Shaping a minibinder for an RTX toxin-activating acyltransferase

A tryptophan on a strand of the target stands out at this site, with other hydrophobic side chains nearby and a helix rich in arginine and lysine alongside. The target is an RTX toxin-activating lysine-acyltransferase from Pseudomonadota, and the binder is a 68-residue protein with three helices. All structures and binding outcomes here are computed predictions, and none comes from an assay.

Target sequence: MKIENIDIISPELFPQETFNETEAFGALVWLWAVSPIYQHAGVQEAAVNILPVLKNGQFALFSSNGHPVAYCTWAYFDEETEWQYLQSNDVLRHSENWCSGNRMWLINWFAPFGDSRMMKRILVHLFPKREIRWLYHRGSEKGKRIMRFPALSKQ

Starting binder: QLPESEEEAFDLFMQAFSAFMQTDDDEEEDEIVKKLAELAMELQQFANFFFDNFEDLLQSFLREYERQ

The tryptophan is W109, and the binder's F17, M21 and L57 rest against it. Binder helix 1 covers the target's W134, Y136 and F149, helix 2 presents acidic groups to its R117, K120 and R121, and helix 3 runs past its I37, Y38 and F110. Every substitution is made in the binder, and each variant is built from and compared with the best design so far.

1. With S18D and L57I, predicted binding weakens. D18 brings a charge against the target's W134 and M147 and gives up its F149. I57 loses leucine's packing against the target's W109 and W134, making only a backbone hydrogen bond to W109. Either change could spoil the fit to this hydrophobic surface, and the starting design stays.

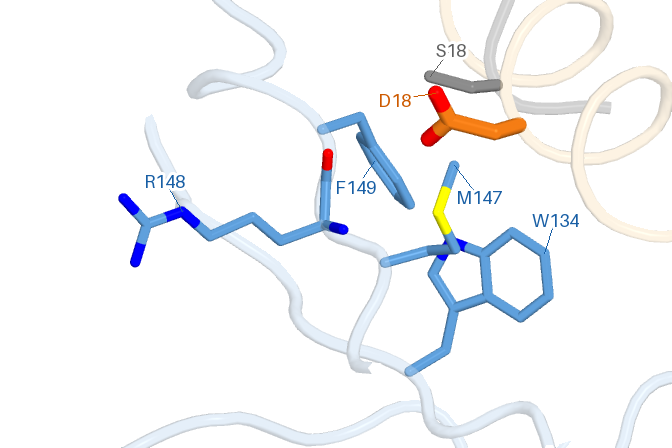
S18D near target W134, M147 and F149, with the old side chain in gray, the new one in orange and target residues in blue. Each close-up shows one of several predicted models, with close polar atoms joined by dashes; the text follows the consensus of the predictions, so the two can differ.

2. Basically, K34E and Q59E push predicted binding upward. E59 keeps glutamine's contacts with target I37, F110 and P112 and adds a hydrogen bond to target S35, whose hydroxyl suits a carboxylate. Position 34 has no lasting contact before or after, so Q59E is the likelier contributor, though its effect is not isolated. Both substitutions carry forward.

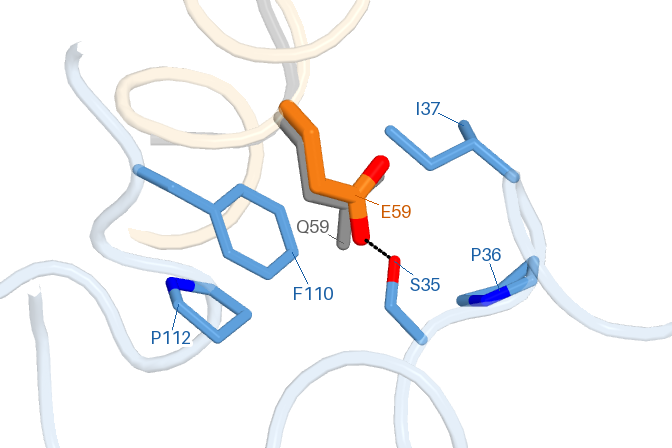
Q59E beside target S35, I37, F110 and P112.

3. On the matter of E29D and E64N, predicted binding suffers badly. E29 had formed salt bridges with target K120 and R121, while E64 lay against target G114. Both replacements are shorter and may fail to reach, but the variant cannot be placed reliably, so its contacts are unknown. Neither is kept.

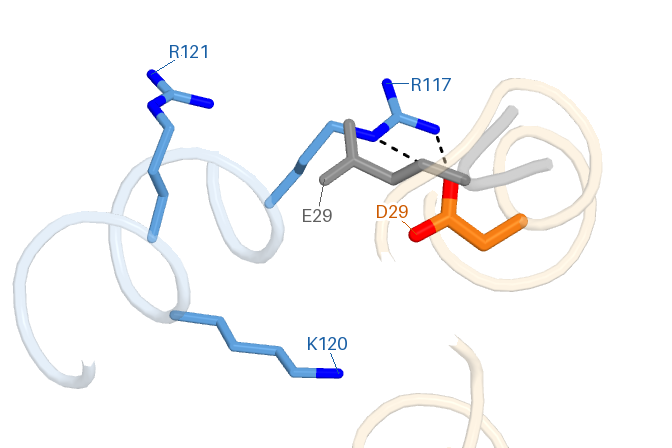
E29D with target R117, K120 and R121.

4. The E29W, L57R and R63I variant is predicted to bind the target far worse, and is dropped. It has no dependable bound structure, leaving only the old contacts as a guide. W29 removes the charge that paired with target K120 and R121, R57 puts a charge where leucine met target W109 and W134, and the I63 side chain cannot repeat arginine's hydrogen bond to the backbone of target P112.

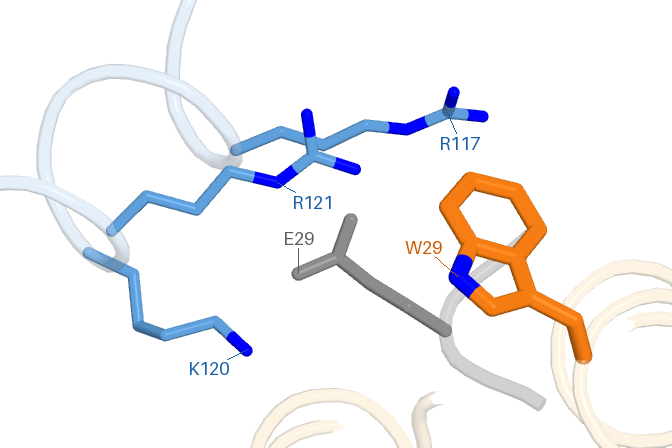
E29W, laid onto the earlier design's pose, near target R117, K120 and R121.

5. With Q22W, E29Q and E64W, predicted binding weakens sharply, and the variant is set aside. Its placement is uncertain. Tryptophan may be too bulky where Q22 met target P150 or where E64 met target G114, and Q29 keeps glutamate's length but lacks the charge needed for salt bridges.

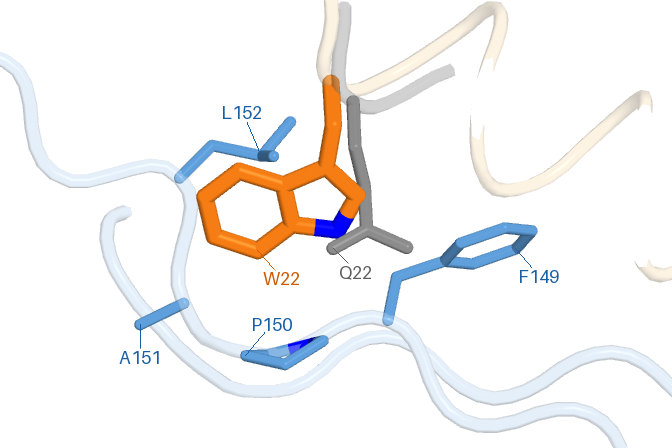
Q22W beside target F149, P150, A151 and L152.

6. Basically, E55L and D56E push computed binding upward. D56 had hydrogen-bonded to target Y38. E56 keeps that bond and also reaches target Y71 and N108, presumably thanks to its extra methylene. L55 lies against target I37 as glutamate did, but offers a more natural hydrophobic partner. Either or both may help, and both join the best design so far.

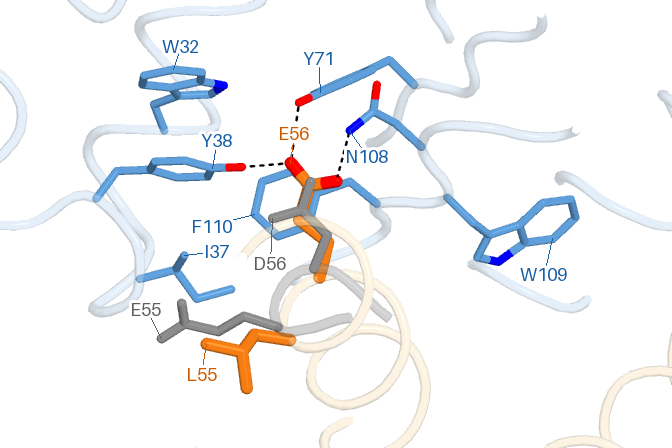
D56E and E55L among target I37, Y38, Y71, N108 and F110.

7. On the matter of Q22E, F49E and L55E, modelled binding suffers. Position 22 stays against target P150 but loses its backbone hydrogen bond to target K154, and position 49 only grazes the target in either form. E55 returns a charge to the side of target I37, while binder E59 loses its bond to target S35. The result fits a preference for leucine at 55 without proving it, and L55 stays.

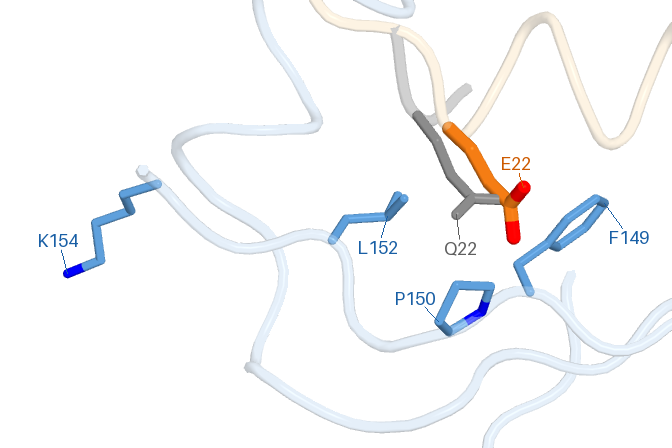
Q22E near target F149, P150, L152 and K154.

8. The D11S and F61M variant is expected to bind the target much worse. Local contacts explain little: position 11 loses a faint touch on target Y136, and M61 meets target S116 as F61 did. However, the whole binder shifts, and its E7 and D26 lose their salt bridges to target R138 and R121, respectively. The rigid ring of F61 may help seat the binder, though D11S could also be responsible. Both substitutions are discarded.

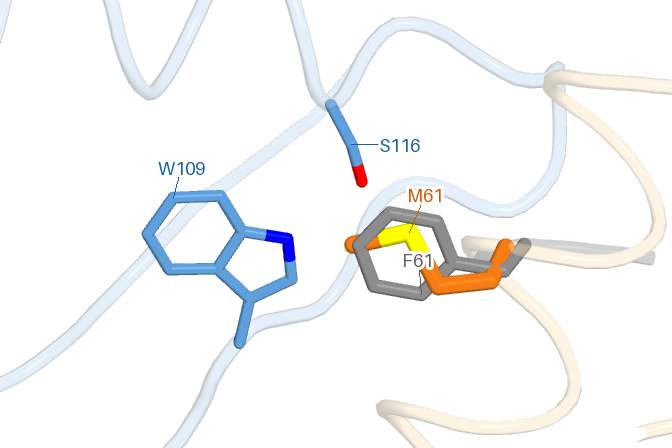
F61M with target W109 and S116.

9. With F49V and F51D, predicted binding holds steady. V49 remains at the fringe of the interface. D51 exchanges aromatic packing against target H137 and K144 for a hydrogen bond to target N89, and the binder's F50 takes up contact with H137. These trades may cancel, and the best design so far is unchanged.

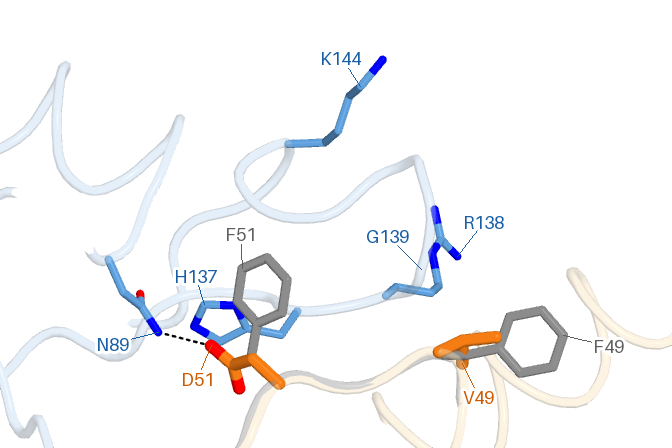
F51D and F49V near target N89, H137, R138, G139 and K144.

10. Basically, F10I and F61N push predicted binding steeply downward, and neither is kept. F10 had rested on target Y136, and F61 on target S116. No trustworthy arrangement emerges for the variant, but losing these broad rings plausibly loosens helices 1 and 3. As before, the change at 61 has a companion that could share the blame.

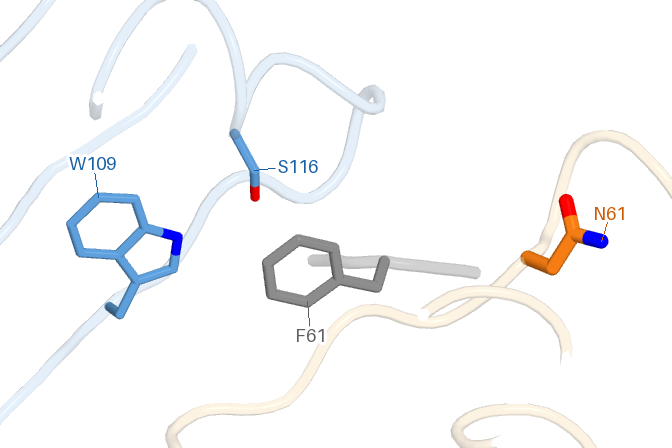
F61N, laid onto the earlier design's pose, beside target W109 and S116.

11. On the matter of E59A and E64Q, computed binding suffers. Alanine retains contact with target F110 but loses the hydrogen bond to target S35 and the packing against its I37 and P112. Q64 gives up a salt bridge with target R117 and bonds instead to the backbone of target P112. That bond apparently does not repay the losses, and both glutamates stay.

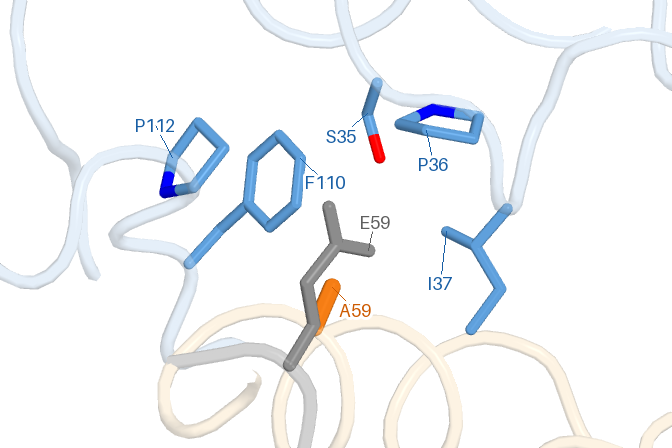
E59A among target S35, I37, F110 and P112.

12. The D11G and L55M variant is predicted to bind the target worse, and is not adopted. The contacts do not show why, since position 11 still brushes target Y136 and position 55 still meets target I37. Glycine may destabilize helix 1, or flexible methionine may fit less snugly than leucine.

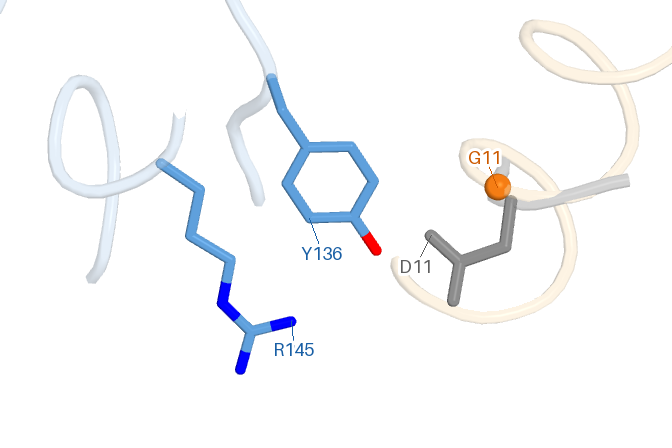
D11G near target Y136 and R145.

13. With F10I, S60W and R63V, predicted binding weakens greatly, and the binder finds no reliable position. S60 had tucked against target A111 and hydrogen-bonded to the backbone of target W109 and A111, a close approach that probably leaves no room for tryptophan. The contacts of F10 with target Y136 and of R63 with target F113 are also at risk. None of these substitutions survives.

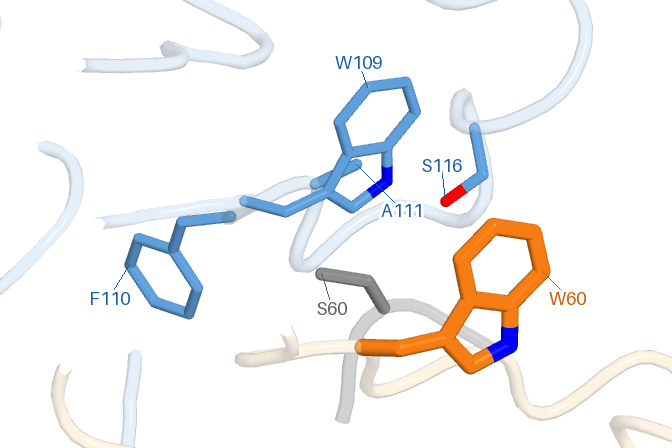
S60W, laid onto the earlier design's pose, with target W109, F110, A111 and S116.

14. Basically, L2F and N53F push predicted binding neither up nor down. F2 gains contact with target G139. F53 replaces a hydrogen bond to the backbone of target I107 with broad packing that includes target L106, W134 and L135. Meanwhile, binder M14 loses target W134 and M147, which may offset the gain. The variant is not carried forward.

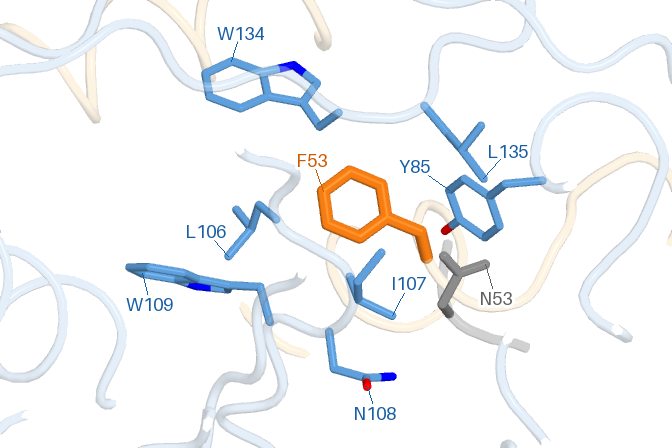
N53F among target L106, I107, N108, W134 and L135.

15. On the matter of Q22K, F51G and D52P, modelled binding is essentially unaffected. K22 still meets target P150 but loses the backbone bond to target K154, and G51 lets go of target H137 and K144. P52 only skims target I37 and Y38, yet it removes a negative charge close to target E45, which may compensate. The best design so far stands.

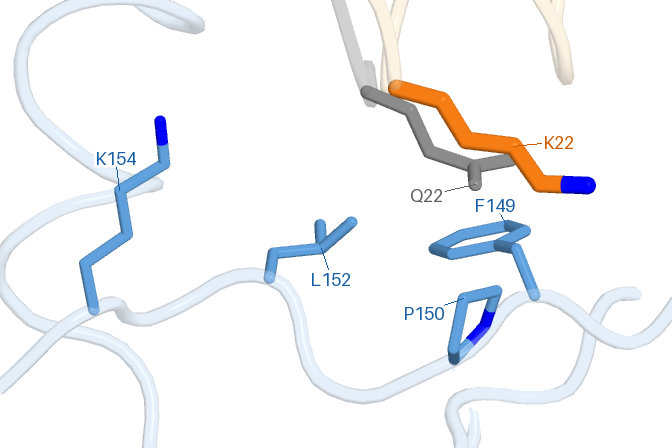
Q22K beside target F149, P150, L152 and K154.

16. The E7R and D30Y variant is expected to bind the target far worse, and is dropped. E7 had formed a salt bridge with target R138, and D30 with target R117. The new complex is too uncertain to read, but reversing one charge and removing the other probably undermines the match to these arginines.

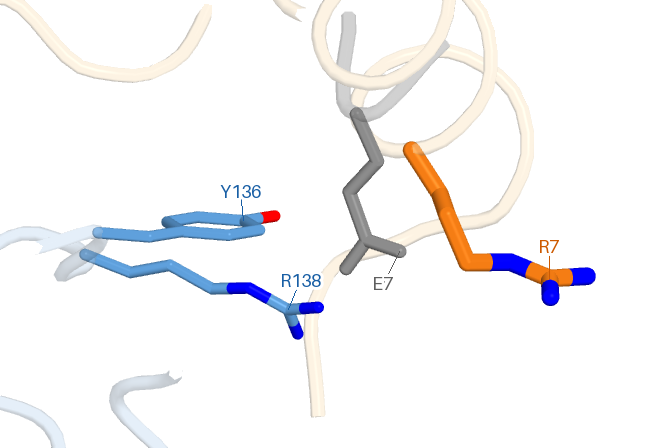
E7R, laid onto the earlier design's pose, near target Y136 and R138.

17. With N48S, L57M and R67K, predicted binding improves. K67 preserves arginine's salt bridge with target D115, and also lies against target G114 and hydrogen-bonds to its backbone. Nearby, binder E64 gains a bond to the backbone of target D115. M57 keeps target W109 but loses target W134, and position 48 has no lasting contact in either form. A closer fit at the end of helix 3 is a plausible explanation, though no substitution is tested alone. All three are kept.

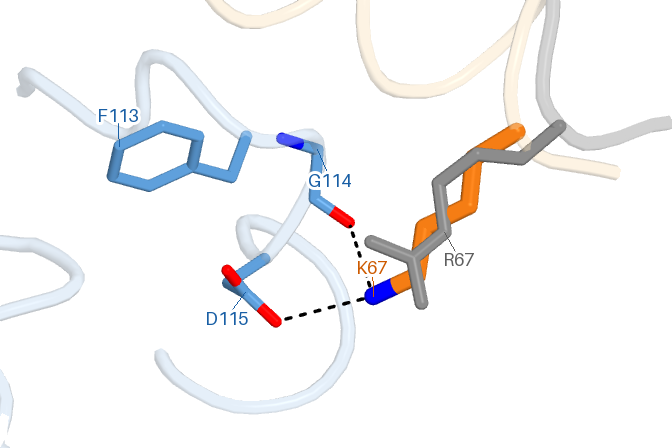
R67K with target F113, G114 and D115.

That variant is the best design overall. It carries K34E, N48S, E55L, D56E, L57M, Q59E and R67K, has a confidently modelled interface, and is predicted to bind far better than the starting design.

Final binder: QLPESEEEAFDLFMQAFSAFMQTDDDEEEDEIVEKLAELAMELQQFASFFFDNFLEMLESFLREYEKQ

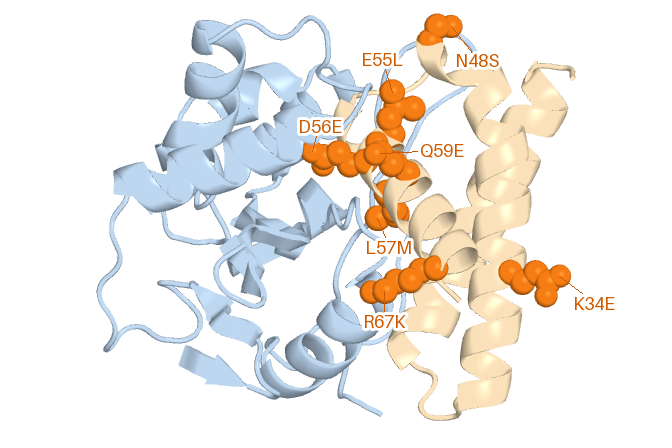
The whole final complex, with the target in pale blue, the binder in pale orange and side chains that differ from the start as orange spheres.

What, then, does this target want from a binder? Because substitutions come in groups, preferences at single positions are inferences. The predictions favor a hydrophobic center, with binder F17, M21 and M57 around target W109, M14 against target W134, F10 on target Y136 and F61 beside target S116. They also favor acidic side chains at binder positions 29, 30 and 64, facing the target helix that carries R117 and K120, with binder F20 resting on that same helix.

Along helix 3, the predictions favor leucine at 55 beside target I37, glutamate at 56 to reach target Y38, Y71 and N108, and glutamate at 59 for target S35. A small serine at 60 fits against the target backbone, and lysine at 67 engages target G114 and D115.

The changes to avoid are those that accompany weaker predicted binding: shortening, neutralizing or reversing the acids that face the target's basic residues, putting charges at binder positions 18 or 57, replacing D11 or the rings at 10 and 61, and adding bulk at 60. Binder positions 49 and 51 to 53 appear more forgiving, though reshaping them brings no predicted gain.